The target was the cation transport ATPase containing heavy-metal-associated domain protein from Methanocella, possibly just one domain of it.

Target sequence: MEAKEQKKVVLMLENLSCPDCAMKIGAALKHSKGVFDAEVLYTTSKVRVVYDPKLTKAENFVKIIEDIGYGVKEIKHLS

Starting nanobody binder, numbered sequentially along the chain: EVQLVESGGGLVQAGGSLRLSCAASGSISDIIVSRWYRQAPGKQRELVASILSSGSTRYVDSVKGRFTISRDNAENTLYLQMNSLKPEDTAVYYCWDLPESYDGPGYWGQGTQVTVSS

All structures and outcomes here were computed, and none was tested experimentally.

Trial 1 made Val33→Ile in the binder's CDR1, where valine only grazed Val62 and Glu66 on a target helix. The variant was predicted to bind better and became the baseline. Ile33 packed against target Glu66, as did binder Arg58. The extra methyl group probably closed a small gap while preserving valine's branched shape.

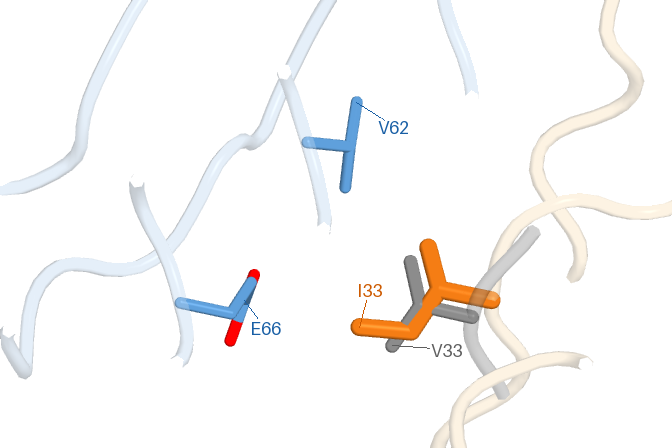
Val33→Ile beside target Val62 and Glu66, with the old side chain gray, the new one orange and the target's residues blue. These views use one predicted model apiece and draw its polar contacts as dashes; only those that persist from model to model count as bonds in the text.

Trial 2 tested Arg35→Met, also in CDR1. The arginine formed salt bridges with target Glu14 and Glu66 and hydrogen-bonded to the backbone of target Val72. This substitution was expected to hurt badly, and no reliable binding pose emerged. Methionine is long and flexible, but it has neither the charge nor the hydrogen-bond donors that this acidic patch seemed to need.

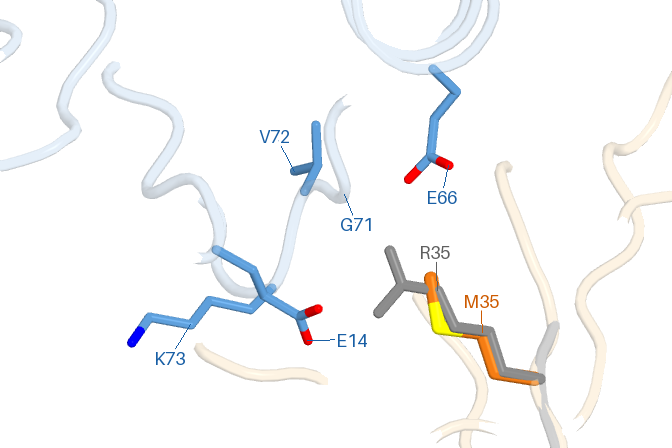
Arg35→Met overlaid on the baseline pose, near target Glu14, Glu66 and Val72.

In trial 3, Trp96→Tyr changed a CDR3 residue that rested against Lys73 on a target strand. The design ranked far lower and could not be placed with confidence. Tryptophan's broad face can cover the hydrocarbon stretch of a lysine, and the smaller, more polar tyrosine may have been a poor stand-in.

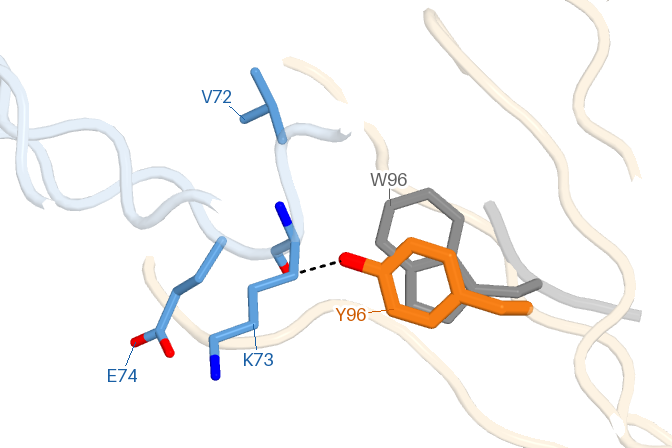
Trp96→Tyr next to target Val72, Lys73 and Glu74.

Trial 4 combined Ser53→Ala, Arg58→Lys and Asp103→Trp. In CDR2, Ser53 hydrogen-bonded to target Glu59, while Arg58 packed on target Glu66 and bonded to its backbone. In CDR3, Asp103 lay against target Lys76 and His77 and bonded to the His77 backbone. The combination was predicted to be very harmful and gave no trustworthy pose. The missing serine hydroxyl or the bulky tryptophan could have been responsible, but the effects could not be separated.

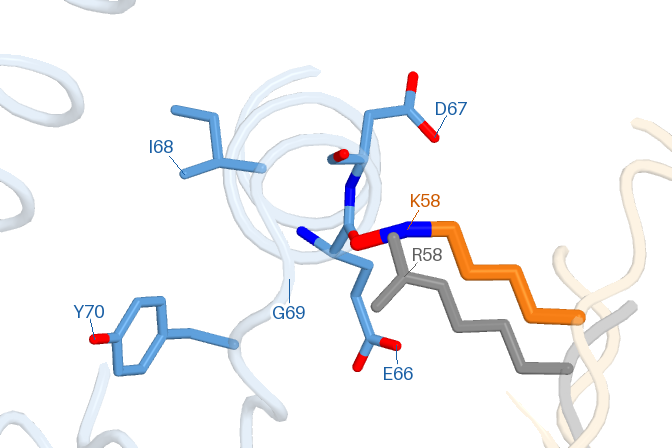
Arg58→Lys near target Glu66, Asp67 and Ile68.

Trial 5 brought together Leu52→Val, Arg58→Thr and Asp103→Val. Leu52, in CDR2, leaned on target Lys63, while Arg58 and Asp103 held target Glu66 and the Lys76–His77 stretch, respectively. Predicted binding was much worse, with no dependable pose. Valine at 103 could not make aspartate's side-chain hydrogen bonds, although the shorter CDR2 residues may also have mattered.

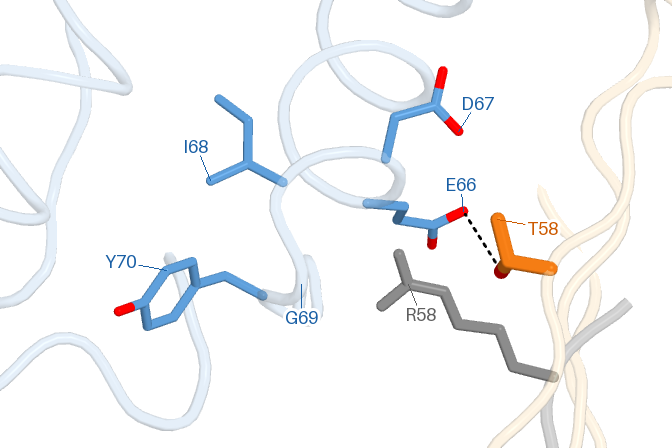
Arg58→Thr near target Glu66, Asp67 and Gly69.

Trial 6 altered CDR3 with Tyr102→Phe, Gly104→Asp and Pro105→Thr. Tyr102 only brushed target Ile75 and His77, Gly104 made a backbone-to-backbone hydrogen bond with target Ile75, and Pro105 packed on target Glu74. The variant ranked far below the baseline, and its placement was uncertain. A side chain at 104 might have disturbed the close backbone pairing, though this trial alone could not show that.

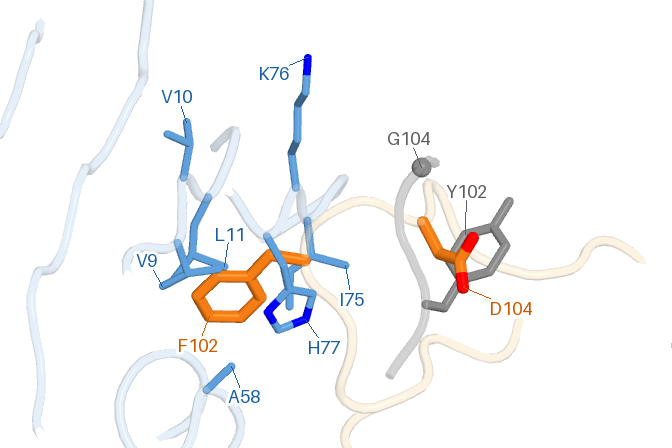
Tyr102→Phe and Gly104→Asp overlaid on the baseline pose, near target Ile75, Lys76 and His77.

Trial 7 introduced Arg35→Tyr, Ser54→Ile and Tyr102→Ile. Arg35 bridged target Glu14 and Glu66, whereas Ser54 in CDR2 hardly reached target Lys63 and Tyr102 skimmed target Ile75 and His77. These substitutions were expected to hurt severely, and no convincing complex formed. Losing the arginine's charge was the likeliest cause, given trial 2.

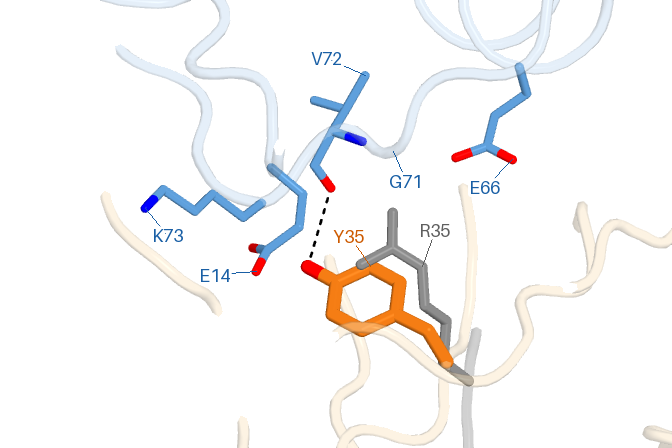
Arg35→Tyr among target Glu14, Glu66 and Val72.

Trial 8 used Arg35→Leu, Ser54→Asp and Pro105→Tyr, replacing the same salt bridges, the light touch on target Lys63 and the packing on target Glu74. It was predicted to bind far worse and had no reliable pose. As with methionine and tyrosine, an uncharged residue at 35 presumably left the target's glutamates without their partner, though the other substitutions may have added to the damage.

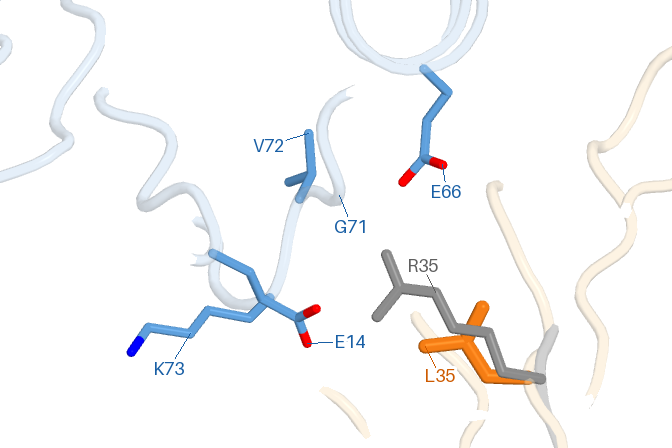
Arg35→Leu overlaid on the baseline pose, facing target Glu14, Glu66 and Val72.

Trial 9 consisted of Leu52→Phe, Ser53→Thr and Asp103→Gly. The original residues contacted target Lys63, Glu59 and the Lys76–His77 stretch, respectively. The set was predicted to be strongly harmful, leaving the binder without a credible position. Glycine removed the side chain at 103 altogether, and phenylalanine may have crowded the target helix, but neither was tested alone.

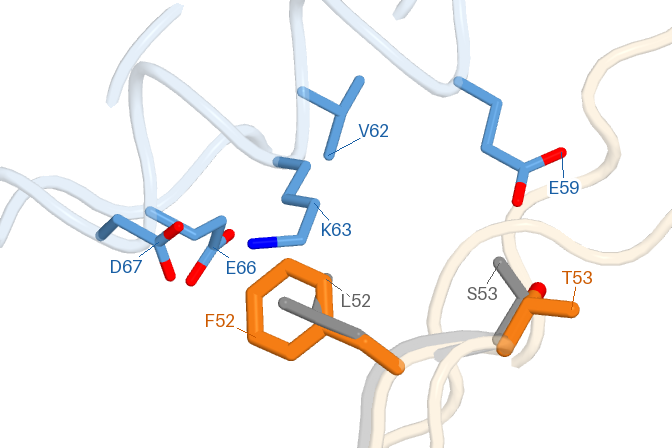
Leu52→Phe and Ser53→Thr overlaid on the baseline pose, near target Glu59, Val62 and Lys63.

Trial 10 made only Pro105→Gln, at the residue that packed on target Glu74. The substitution was predicted to be harmless but no improvement, so the baseline stayed. Gln105 packed on the same glutamate, while binder Arg58 lost its packing on target Glu66. Proline's rigid ring was apparently not essential here.

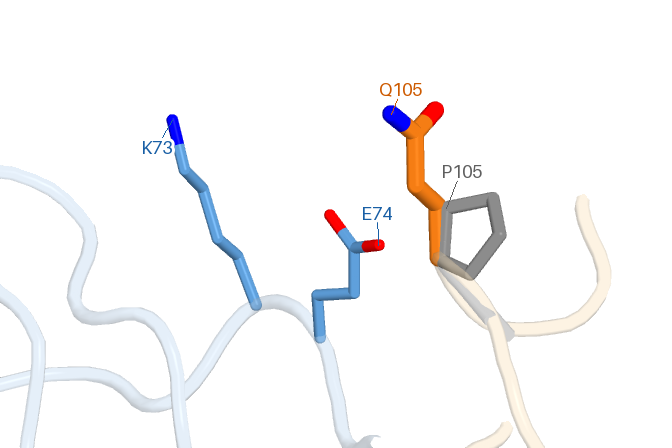
Pro105→Gln beside target Lys73 and Glu74.

Trial 11 combined Ile33→Gln, Ser53→Thr and Arg58→Lys. Ile33 and Arg58 both contacted target Glu66, and Ser53 hydrogen-bonded to target Glu59. The variant ranked about level with the baseline and was not kept. Gln33 hydrogen-bonded to target Glu66, Lys58 packed there and formed a salt bridge with target Asp67, and Thr53 scarcely met target Glu59. Binder Leu52 and Ser54 gained contacts with the helix, but binder Glu100 let go of target Lys57 and Ala58, so gains and losses may have cancelled. Tolerance of Lys58 and Thr53 here pointed suspicion toward the other substitutions in trials 4 and 9.

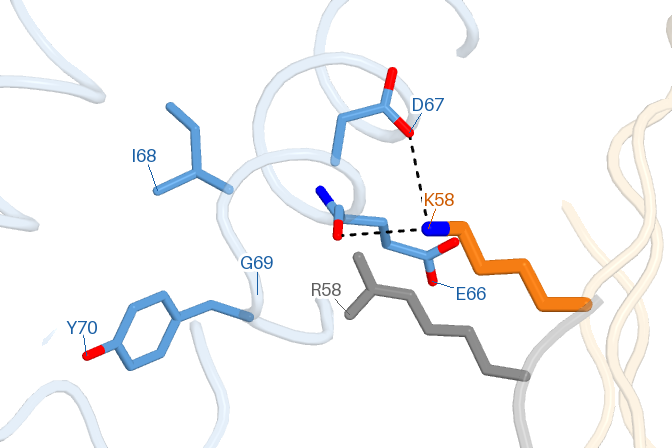
Arg58→Lys alongside target Glu66 and Asp67.

Trial 12 tested Gly104→Tyr alone, where the binder's backbone paired with that of target Ile75. Binding was predicted to be far worse, and no pose could be trusted. Such a close approach probably left little room for a side chain, or required a backbone shape that glycine adopts most easily.

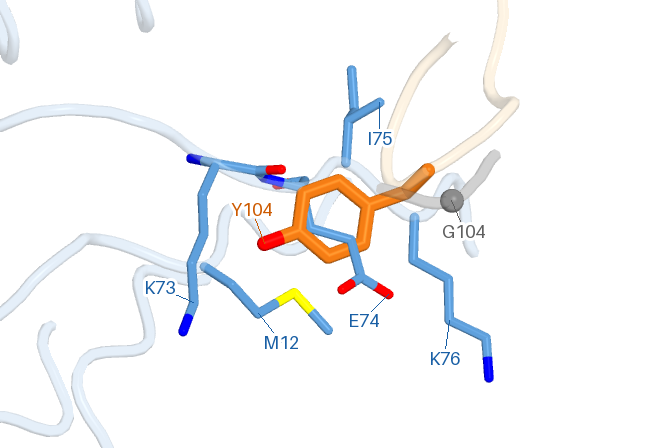
Gly104→Tyr overlaid on the baseline pose, near target Glu74, Ile75 and Lys76.

Trial 13 made Ile32→Met, Ile33→His and Glu100→Asp. In CDR1, Ile32 packed on target Ala58, Glu59 and Val62, and Ile33 on target Glu66. Glu100, in CDR3, packed on target Lys57 and Ala58 and bonded to the backbone of target Ala58 and Glu59, despite the latter's like charge. Its own backbone bonded to target His77.

The design ranked lower. Met32 additionally reached target Ile75, and His33 packed on target Val62 and Glu66 and hydrogen-bonded to the latter. Asp100, however, bonded only to target His77. An acidic side chain is well suited to capping the exposed backbone NH groups at the start of a helix, and aspartate may have been too short to do so. New backbone bonds from binder Ser54 and Gly106 did not make up the difference.

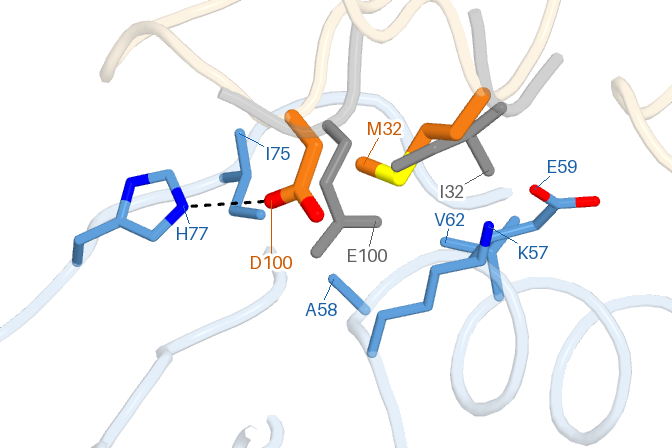
Glu100→Asp and Ile32→Met near target Lys57, Ala58, Glu59, Val62 and His77.

Trial 14 tried Trp96→Ala at the residue covering target Lys73. It was expected to hurt greatly and yielded no believable pose. Together with the tyrosine result, this suggested that the full indole ring mattered, whether for covering the lysine or for supporting CDR3.

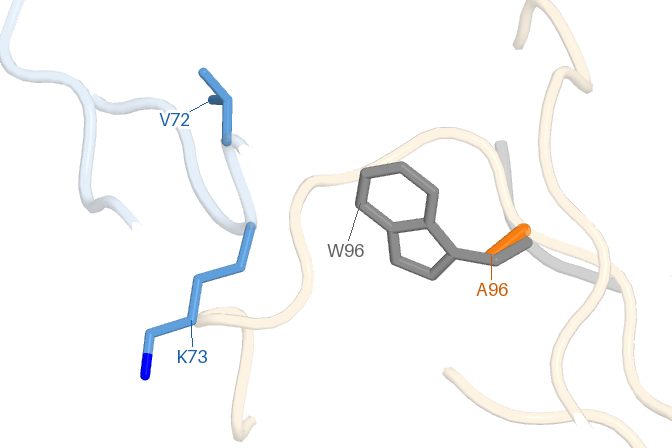
Trp96→Ala overlaid on the baseline pose, next to target Val72 and Lys73.

Trial 15 isolated Leu52→Val, at the contact with target Lys63. The variant was predicted to bind worse. Yet Val52 packed on target Lys63 and Glu66, and binder Ile33 gained target Val62, so the contacts did not explain the decline. The drop was milder than in trial 5, implying that the other substitutions there had contributed.

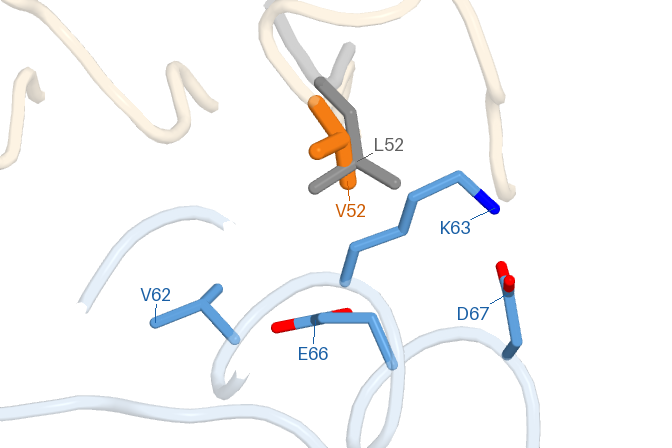
Leu52→Val beside target Val62, Lys63 and Glu66.

Trial 16 placed Gly104→Trp at the backbone pairing with target Ile75. It ranked far lower, with no well-defined pose. This matched the tyrosine variant and the aspartate-containing one, strengthening the inference that the site had little space for a side chain.

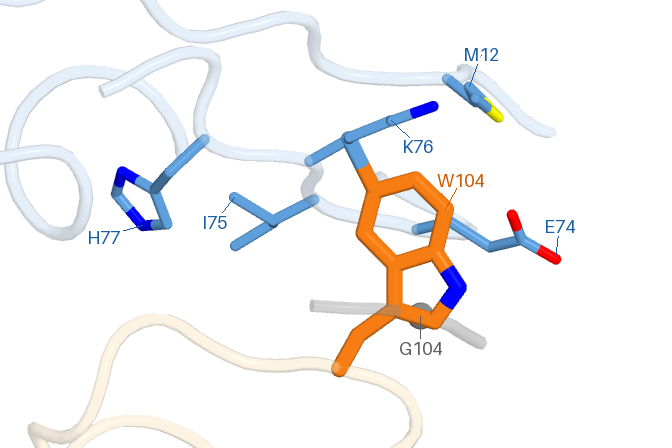
Gly104→Trp near target Glu74, Ile75 and Lys76.

Trial 17 grouped Ile32→Leu, Ser54→Arg and Tyr102→Glu. Ile32 sat against target Ala58, Glu59 and Val62, while Ser54 was at the fringe of target Lys63 and Tyr102 at the fringe of target Ile75 and His77. The group was predicted to be harmful. Arg54 made a salt bridge and a backbone hydrogen bond with target Glu59, but Leu32 lost target Ala58 and Glu102 only grazed target Ile75. Binder Ile33 shifted from target Glu66 to Val62 and Val72, and binder Glu100 lost its contacts with target Lys57 and the Glu59 backbone. The new salt bridge may have been outweighed by this looser fit at the start of the helix.

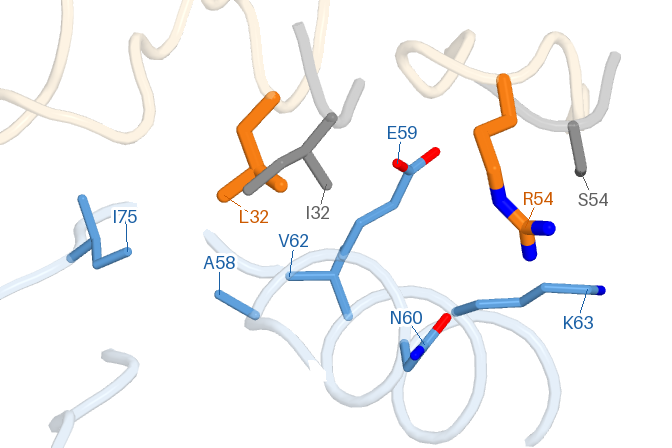
Ile32→Leu and Ser54→Arg near target Ala58, Glu59, Val62 and Lys63.

Trial 18 made Asp103→Tyr alone, where aspartate packed on target Lys76 and His77 and bonded to the His77 backbone. The substitution was expected to hurt substantially, and no firm pose was found. A large ring probably could not reproduce that short-range hydrogen bond. Tryptophan, valine and glycine at this position in earlier combinations would have lacked the same geometry.

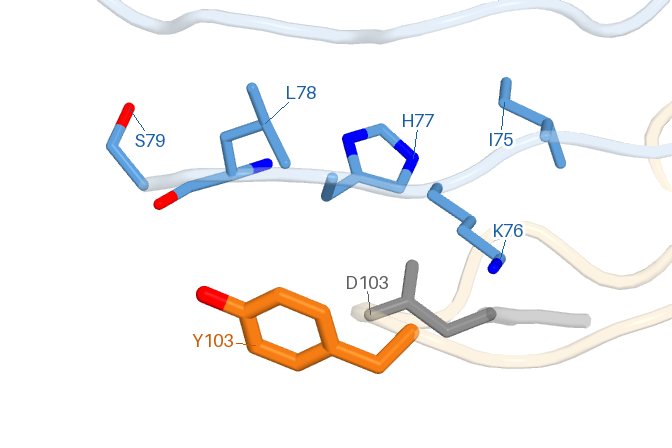
Asp103→Tyr beside target Lys76, His77 and Leu78.

Trial 19 combined Leu52→His, Arg58→Gly and Asp103→Asn. Leu52 had packed on target Lys63, Arg58 had held target Glu66, and Asp103 had engaged target Lys76 and His77. The variant was predicted to bind better and became the baseline. His52 packed on target Glu59 and Lys63 and hydrogen-bonded to the Glu59 backbone, while binder Ser54 settled against target Lys63. Gly58 made no lasting contact, so the arginine was dispensable in this setting. Asn103 kept aspartate's contacts, suggesting that shape and hydrogen bonding mattered more than charge there. Histidine's added grip was a plausible source of the gain, but no substitution could be credited individually.

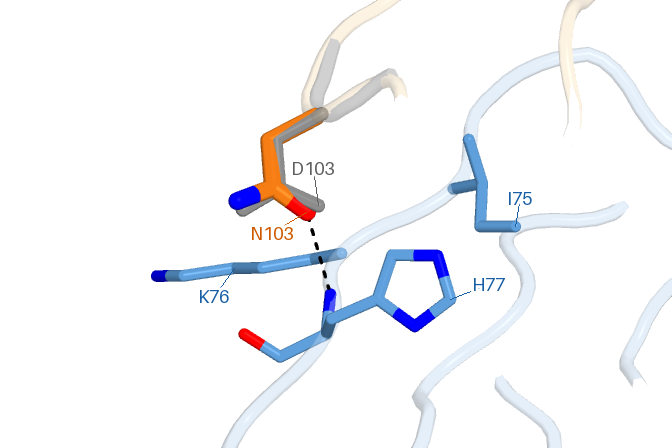
Asp103→Asn beside target Ile75, Lys76 and His77.

That design was the best overall, carrying Val33→Ile, Leu52→His, Arg58→Gly and Asp103→Asn. It ranked far higher than the starting nanobody, although its predicted interface was only moderately confident.

Final sequence: EVQLVESGGGLVQAGGSLRLSCAASGSISDIIISRWYRQAPGKQRELVASIHSSGSTGYVDSVKGRFTISRDNAENTLYLQMNSLKPEDTAVYYCWDLPESYNGPGYWGQGTQVTVSS

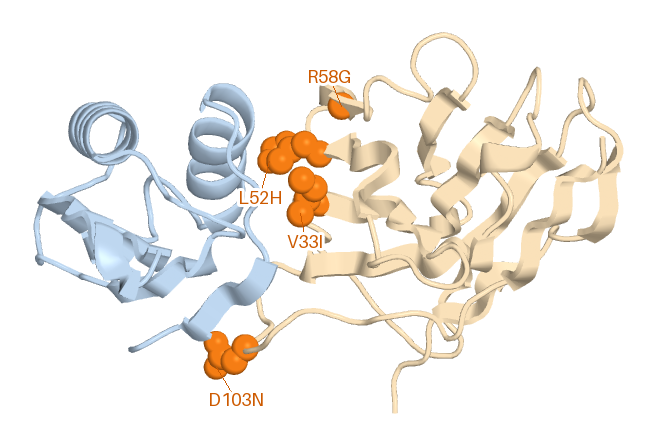
The whole final complex, with the target pale blue, the binder pale orange and the side chains that differ from the start as orange spheres.

The predictions favored a binder that gripped both the target helix around Ala58 to Glu66 and the strand from Lys73 to His77. The clearest preferences were for arginine at binder position 35, between target Glu14 and Glu66, tryptophan at 96 against target Lys73, and glycine at 104 for backbone pairing with target Ile75. Position 103 suited a compact hydrogen-bonding residue, aspartate or asparagine, facing the backbone of target His77.

Along the helix, the favored design had isoleucines at 32 and 33 for packing, histidine at 52 and serine at 53 for hydrogen bonds to target Glu59, and a glutamate at 100 long enough to reach the helix's start. Binder Leu98 on target Ile75 and the framework Tyr37 bond to target Glu14 also contributed contacts, but were never varied. Positions 58 and 105 appeared more forgiving.

The predictions argued against removing the charge at 35, shrinking the ring at 96, putting bulky residues at 103 or 104, and shortening 52 to valine. They also gave no reason to chase extra salt bridges at the expense of existing packing and backbone hydrogen bonds.